Antibody Fv variants against a phosphocarrier protein

Target, a phosphocarrier protein from Bacillales: MMELTSPCKIPQKIDLTKVLRFVETADQFNSYIVIETNDTTINAKSVLGMCMLASGFINGPALLRTYGADADLALEQLKKLFAEGFGVDSEADQGH

Starting Fv and first reference, each chain numbered sequentially: VH: QITLKESGPTLVKPTQTLTLTCTFSGFSFSDSFFRISWIRQPPGKALEWLASIIAGDPKHYNPSLKSRLTVTKDTSKNQVVLTMTNMDPVDTATYYCARVFSQTISYWGQGTLVTVSS VL: DIQMTQSPSSLSTSVGDRVTITCRASQDVSGELAWYQQKPGKAPKLLIYDATNLQSGVASRFSGSGSGTDFTFTISSLQPEDVATYFCQQSAIRPWTFGQGTKLEIK

Modelled complex:
Amino acid sequence: MMELTSPCKIPQKIDLTKVLRFVETADQFNSYIVIETNDTTINAKSVLGMCMLASGFINGPALLRTYGADADLALEQLKKLFAEGFGVDSEADQGH
Amino acid sequence: QITLKESGPTLVKPTQTLTLTCTFSGFSFSDSFFRISWIRQPPGKALEWLASIIAGDPKHYNPSLKSRLTVTKDTSKNQVVLTMTNMDPVDTATYYCARVFSQTISYWGQGTLVTVSS
Amino acid sequence: DIQMTQSPSSLSTSVGDRVTITCRASQDVSGELAWYQQKPGKAPKLLIYDATNLQSGVASRFSGSGSGTDFTFTISSLQPEDVATYFCQQSAIRPWTFGQGTKLEIK
Repeated sequence: MMELTSPCKIPQKIDLTKVLRFVETADQFNSYIVIETNDTTINAKSVLGMCMLASGFINGPALLRTYGADADLALEQLKKLFAEGFGVDSEADQGH
Repeated sequence: QITLKESGPTLVKPTQTLTLTCTFSGFSFSDSFFRISWIRQPPGKALEWLASIIAGDPKHYNPSLKSRLTVTKDTSKNQVVLTMTNMDPVDTATYYCARVFSQTISYWGQGTLVTVSS
Repeated sequence: DIQMTQSPSSLSTSVGDRVTITCRASQDVSGELAWYQQKPGKAPKLLIYDATNLQSGVASRFSGSGSGTDFTFTISSLQPEDVATYFCQQSAIRPWTFGQGTKLEIK
């Protein structure tokens, strides 16, 4: 089993649509996927957990951790979502 | 009130294909918030997770059984169908459908016993 | 797959006694651990989720603790209606896996 980590910054003002999109992306992988803070671990596949993160009850430095056979693919895709603020941007926003 | 009920044959011969239907009420399959899972329990043995399906198209199967399992849905009828090929006497079990929300199983059907015998 | 091993496999004790059942995961599952009660001929009933959280409508004598690989389920004072088989289940990595169960009886 492969275990990978990446620092991440928790975006401000994440709405429910972005939560559901993030959870749906995480659920594509069999690996265990978590967002870790000093005090808590949030399962990226849990709607309730990600809603707590989105509401700002969980803040501070965070770590994205993936563990499993597809952990490298999971980390790569979820890092992209973190960089985009948990959203699927419009085609126009994906330009440089 | 949330309910799930399993239906299908209770006796299947070896090599035949089992088809079980889960009919649920009290929630809509069009919501992205939950999944339906199939779980079985051989008599006197541990529960075994078989498969899950969500409102979208992603389906997940237990790798040890993936070649034998298919899960499909009919959202207009609030039904999920499990198909399991090449049944063997070791597949004798109570088969449950269950509702999952946020990785938690809190609503189970009553289960249906399927006996595989010549 | 993550193997879930329960101890003991069976337990016989008296009404009012404290009951402790353990569950060990073969790999780290963090807090992604549930406990179920199953009475003969019935579907499992969720008691504890996320290792420590009591499900709504479940009696306060039930509790769970642990994280990582070692988990404990406790009944603080055994009641006659608690005669059942108890299972742990991990939900960290698919396939989800269950413990073999602990059969609890009253002397």

All structures and changes in binding here are computed predictions, not measurements.

1. What do heavy F33L, heavy F101T and light D28E do together? Prediction: The modelled interface deteriorates. In the reference, heavy Phe33 rests against target Leu20 and heavy Phe101 against target Leu48, while light Asp28 only grazes target Tyr67. The variant has no reliable pose, but smaller side chains plausibly cover those leucines less well.

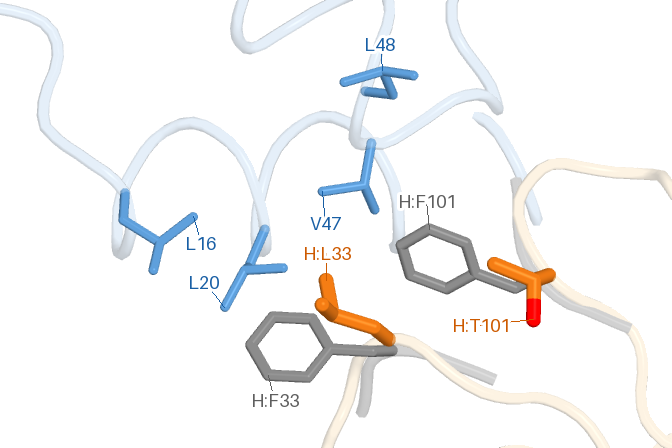
Heavy F33L and F101T near target Leu20 and Leu48, with old side chains gray, new ones orange and target residues blue. These views use one predicted model apiece and draw its polar contacts as dashes; the text follows the consensus of the predictions, so the two can differ.

2. How do heavy R35V, heavy Q103D and light Q27L fare? Prediction: They are predicted to destabilize the complex greatly. Heavy Arg35 forms a salt bridge with target Asp27, heavy Gln103 lies against target Lys45, and light Gln27 meets target Met1 and Tyr67. Valine cannot keep the salt bridge, though without a dependable pose no single edit can be blamed.

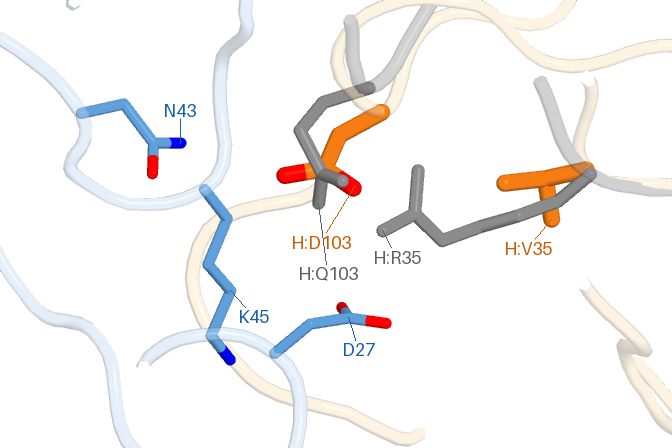
Heavy Q103D and R35V, overlaid on the reference pose near target Asp27 and Lys45.

3. What follows from heavy A55W, heavy S102G and light E32M? Prediction: The modelled interface deteriorates sharply, leaving the placement uncertain. Heavy Ala55 has no consistent contact to lose. Glycine removes the heavy Ser102 hydroxyl that hydrogen-bonds to the backbone of target Val47 and Leu48, and methionine cannot reproduce the bonds from light Glu32 to target Tyr32 and Asn43.

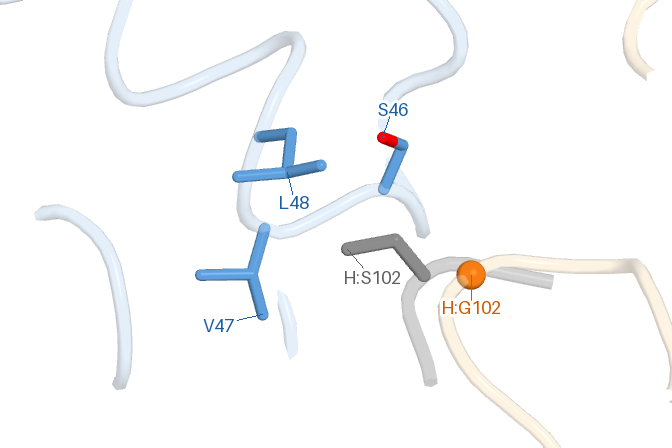
Heavy S102G, overlaid on the reference pose near target Ser46, Val47 and Leu48.

4. What does light E32M do alone? Prediction: It is predicted to destabilize the complex severely. No trustworthy pose emerges. Methionine is about as long as glutamate but largely nonpolar, which suggests that target Tyr32 and Asn43 need a hydrogen-bonding partner here as well as packing.

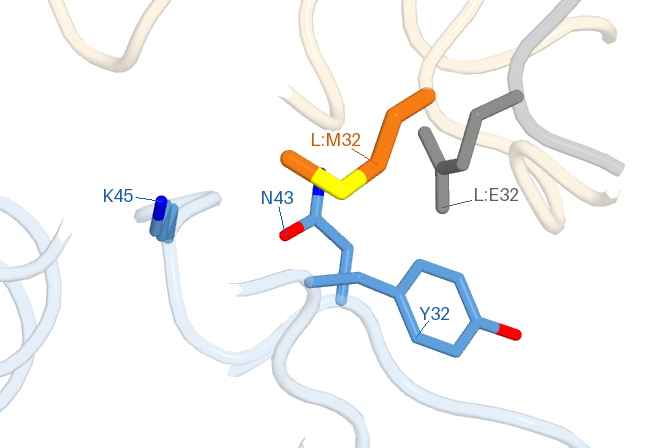
Light E32M beside target Tyr32, Asn43 and Lys45.

5. And light E32Q? Prediction: The modelled interface deteriorates greatly, with no settled pose. Glutamine keeps glutamate's shape but loses the charge and swaps an acceptor oxygen for a donor group. Together with the methionine result, this implies that the carboxylate itself suits the site by target Tyr32 and Asn43.

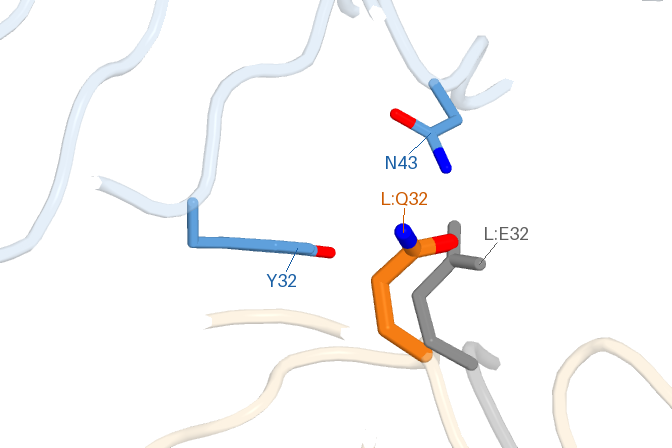
Light E32Q beside target Tyr32 and Asn43.

6. What happens with heavy H60N, heavy Q103G and light Q55E? Prediction: The set is predicted to destabilize the complex strongly. Heavy His60 hydrogen-bonds to the backbone of target Asp27, and heavy Gln103 contacts target Lys45; light Gln55 has no regular partner. Shortening the heavy side chains may forfeit those contacts, but the variant cannot be placed reliably.

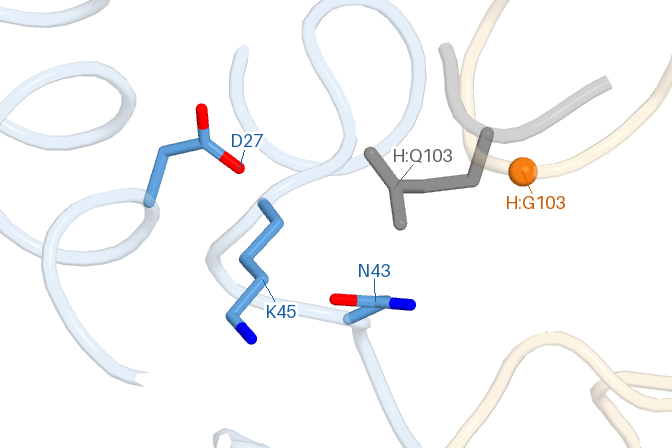
Heavy Q103G, overlaid on the reference pose near target Asn43 and Lys45.

7. How does light S30F compare with the reference? Prediction: The modelled interface improves greatly, and this variant becomes the reference. Light Ser30 touches and hydrogen-bonds to target Tyr32, whereas phenylalanine packs against both target Tyr32 and Tyr67. Heavy His60 also gains contact with target Gln28. Covering the strand tyrosines with an aromatic ring seems to outweigh the losses, which include the hydrogen bond from light Glu32 to target Tyr32.

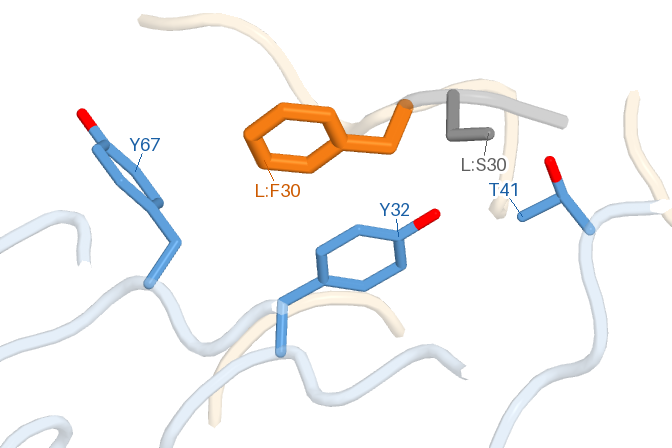
Light S30F beside target Tyr32, Thr41 and Tyr67.

8. What comes of heavy I54H, light A92Y and light R94T? Prediction: They are predicted to destabilize the complex severely, and the pose is unresolved. Light Arg94 forms a salt bridge with target Asp27 and hydrogen-bonds to target Asn30 and the backbone of target Asp27 and Phe29. Threonine is probably too short for that network. Altering heavy Ile54, which touches target Glu24, or enlarging light Ala92 may also contribute.

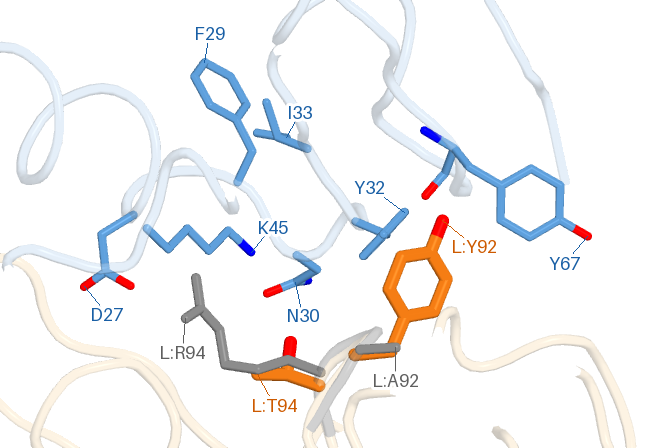
Light R94T and A92Y, overlaid on the reference pose near target Asp27, Asn30 and Tyr32.

9. What about light F30L, E32N and R94T? Prediction: The modelled interface deteriorates steeply. The edits remove the ring covering target Tyr32 and Tyr67, the carboxylate bonded to target Asn43 and the charge paired with target Asp27. Any of these could matter, and no credible pose distinguishes them.

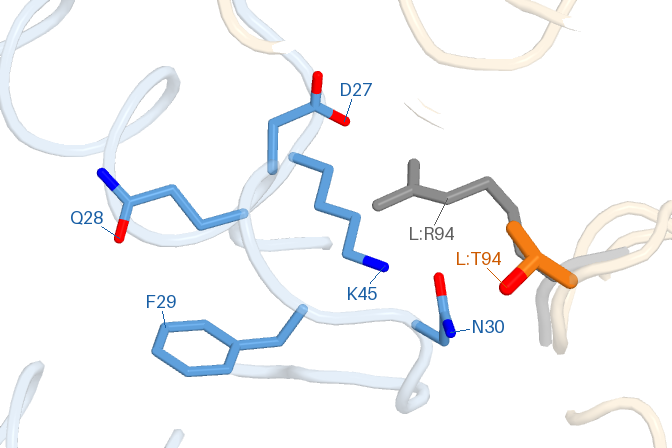
Light R94T, overlaid on the reference pose near target Asp27, Phe29 and Asn30.

10. Where do heavy F33Y, light F30L and light I93D lead? Prediction: They are predicted to destabilize the complex greatly. Heavy Phe33 sits among target Leu16, Leu20 and Val47, while light Phe30 and Ile93 share target Tyr67. A hydroxyl or a charge may be costly to bury at these sites, and leucine offers less surface than phenylalanine, but the new contacts are undetermined.

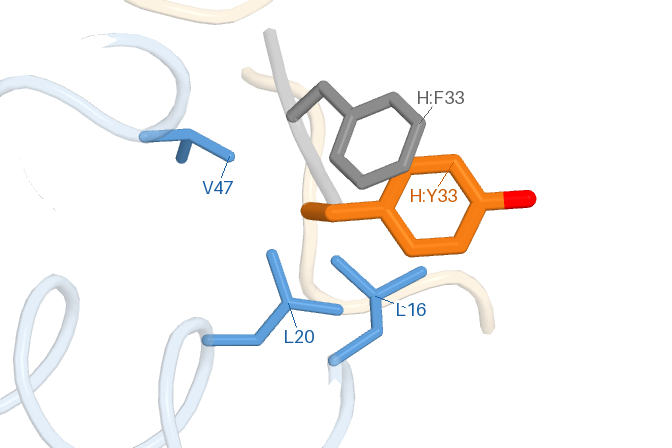
Heavy F33Y beside target Leu16, Leu20 and Val47.

11. What does light I93T change? Prediction: The modelled interface deteriorates. Light Ile93 leans on target Tyr67, whereas threonine meets target Ser31 instead. Heavy Pro58 picks up a contact with target Glu24, apparently too little to replace nonpolar packing against the tyrosine.

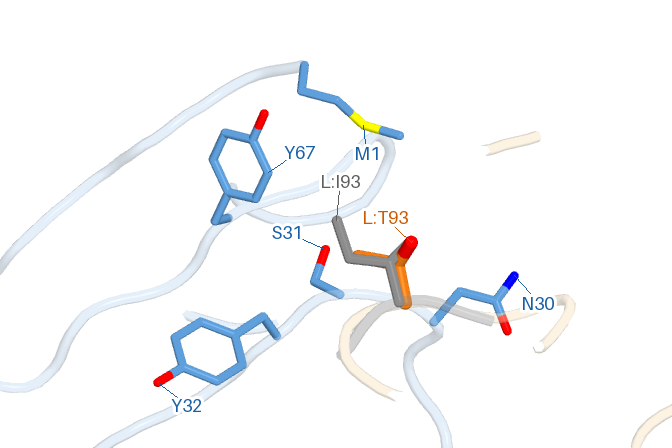
Light I93T beside target Ser31, Tyr32 and Tyr67.

12. How does heavy P58R fare? Prediction: The modelled interface holds about level, and the edit is not kept. Heavy Pro58 has no lasting contact, while arginine lies along target Glu24 and forms a salt bridge with target Asp27. However, heavy Phe33 loses target Leu16 and Leu20, and heavy His60 loses target Gln28, so gains and losses may cancel.

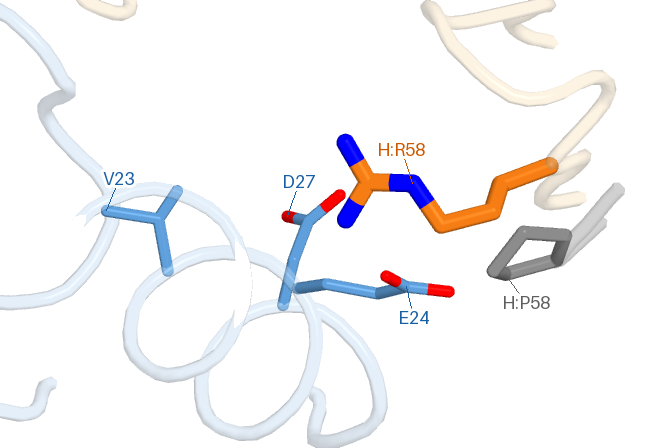
Heavy P58R beside target Val23, Glu24 and Asp27.

13. What is the effect of light A92Q? Prediction: Computed stability is essentially unchanged, and the reference stays. Alanine only brushes the target; glutamine packs against target Tyr32, hydrogen-bonds to target Asn43 and bonds through its backbone to target Lys45. The pose shifts, giving light Phe30 further contacts while heavy Phe33 and His60 lose some, which looks like an even trade.

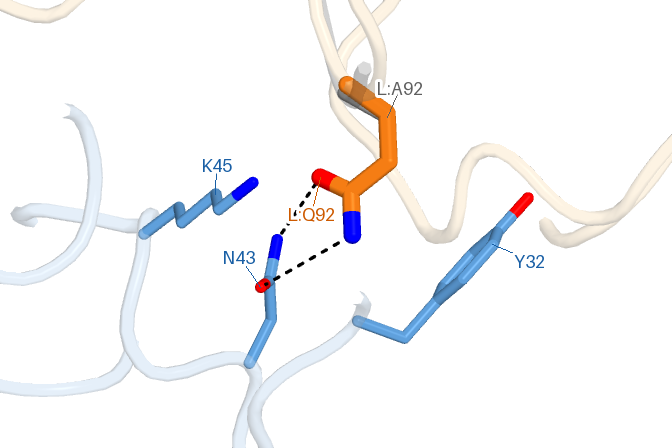
Light A92Q near target Tyr32, Asn43 and Lys45, with the old binder overlaid on the new pose.

14. What do heavy H60T, heavy S102H and light E32L do? Prediction: The modelled interface deteriorates drastically, without a clear pose. All the replaced residues make hydrogen bonds: heavy His60 to target Asp27, heavy Ser102 to target Ser46, Val47 and Leu48, and light Glu32 to target Asn43. Losing the carboxylate is a likely cost, given variants 4 and 5, and the new histidine may crowd the target backbone.

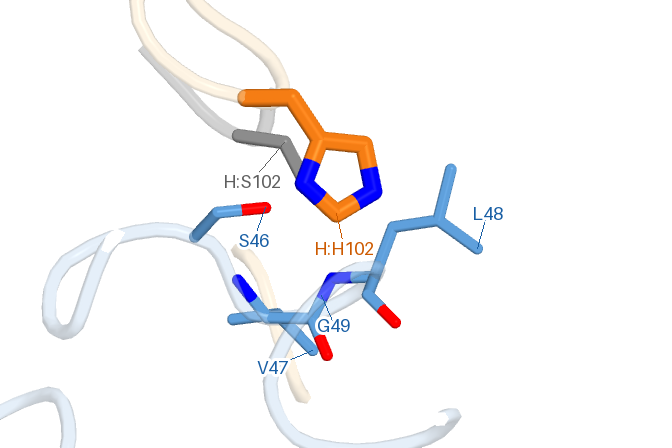
Heavy S102H, overlaid on the reference pose near target Ser46, Val47 and Leu48.

15. What happens with heavy R35Y, G56S and P58R? Prediction: They are predicted to stabilize the complex, and all three enter the reference. Heavy Tyr35 replaces the salt bridge to target Asp27 with a hydrogen bond. Heavy Ser56 hydrogen-bonds to target Glu24, which glycine hardly reaches, and heavy Arg58 forms salt bridges with both acids. Heavy Phe33 trades target Leu16 and Leu20 for target Val23, Glu24 and Asp27. Since P58R alone is neutral, the gain appears to need one or both of the other edits.

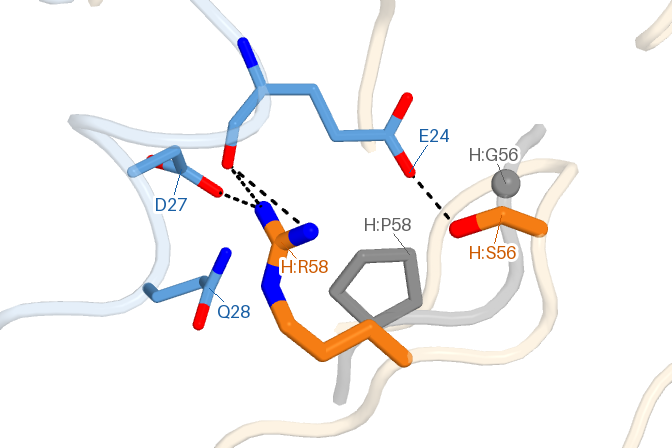
Heavy P58R and G56S beside target Glu24, Asp27 and Gln28.

16. How do light Q27Y, A92Y and R94H compare? Prediction: The modelled interface deteriorates sharply, and no firm placement is found. Light Gln27 and Ala92 only skim the target, whereas light Arg94 is extensively bonded. Histidine, shorter and mostly neutral, probably cannot replace it at target Asp27, though the bulky tyrosines may also interfere.

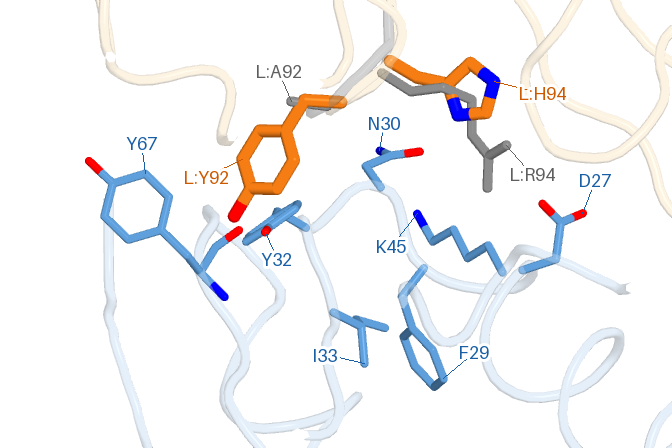
Light R94H and A92Y, overlaid on the reference pose near target Asp27, Asn30 and Tyr32.

17. What does light R94N do alone? Prediction: It is predicted to destabilize the complex. Asparagine keeps the contacts with target Asn30 but loses the salt bridge to target Asp27 and the bonds to the backbone of target Asp27 and Phe29. Heavy Ser102 also stops touching target Ser46. Arginine's reach and charge seem worth having despite the nearby positive charge of target Lys45.

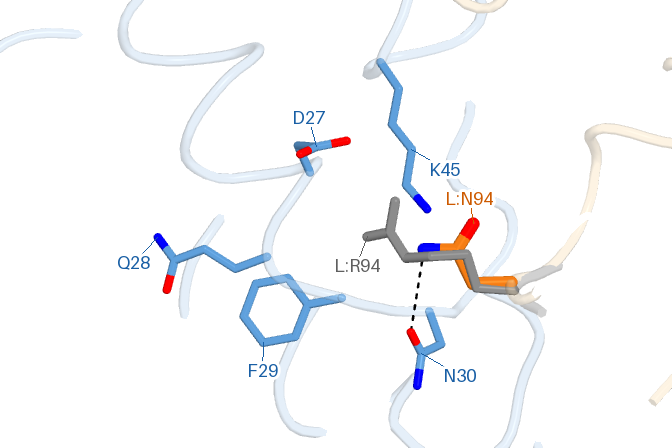
Light R94N beside target Asp27, Phe29 and Asn30.

18. What follows from heavy S102D? Prediction: The modelled interface improves, and the edit joins the reference. Aspartate keeps serine's packing and its bonds to the backbone of target Val47 and Leu48, and adds a hydrogen bond to target Ser46. Target Val47 and Leu48 begin a helix, where exposed backbone NH groups commonly favor a carboxylate. This may outweigh the contacts that heavy Phe33, Ile54 and Arg58 give up around target Glu24 and Asp27.

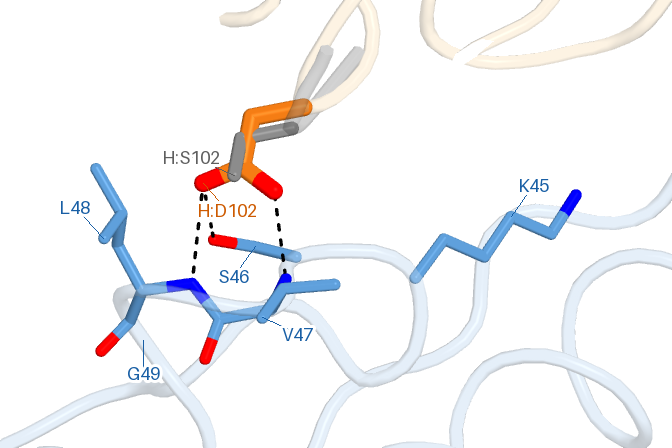
Heavy S102D beside target Ser46, Val47, Leu48 and Gly49.

The best design overall carries light S30F and heavy R35Y, G56S, P58R and S102D, and its modelled interface is greatly improved over the start: VH: QITLKESGPTLVKPTQTLTLTCTFSGFSFSDSFFYISWIRQPPGKALEWLASIIASDRKHYNPSLKSRLTVTKDTSKNQVVLTMTNMDPVDTATYYCARVFDQTISYWGQGTLVTVSS VL: DIQMTQSPSSLSTSVGDRVTITCRASQDVFGELAWYQQKPGKAPKLLIYDATNLQSGVASRFSGSGSGTDFTFTISSLQPEDVATYFCQQSAIRPWTFGQGTKLEIK

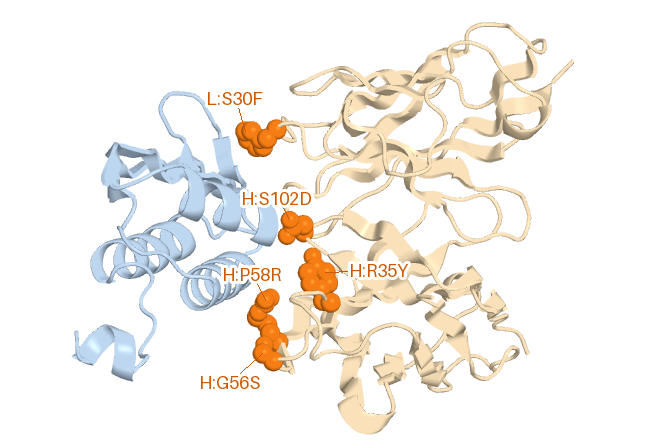
The final complex, with the target pale blue, the binder pale orange and side chains that differ from the start as orange spheres.

On the light chain, the predictions favor aromatic Phe30 over target Tyr32 and Tyr67, nonpolar Ile93 against target Met1 and Tyr67, and the carboxylate of Glu32 facing target Asn43. Long, positive light Arg94 links target Asp27 with the adjoining loop.

On the heavy chain, they favor the short carboxylate of Asp102 at the helix start by target Val47 and Leu48. Heavy Tyr35, Ser56 and Arg58 are supported as a set, with the last two engaging the acidic patch of target Glu24 and Asp27 in the final model. Heavy Phe33 and Phe101 cover target Val23, Val47 and Leu48, while heavy His60 and Gln103 meet target Asp27 and Lys45, although none of these is edited alone.

The predictions argue against neutralizing light Glu32, shortening light Arg94 or making light Ile93 polar. They also suggest that a new contact gains little when it displaces existing ones.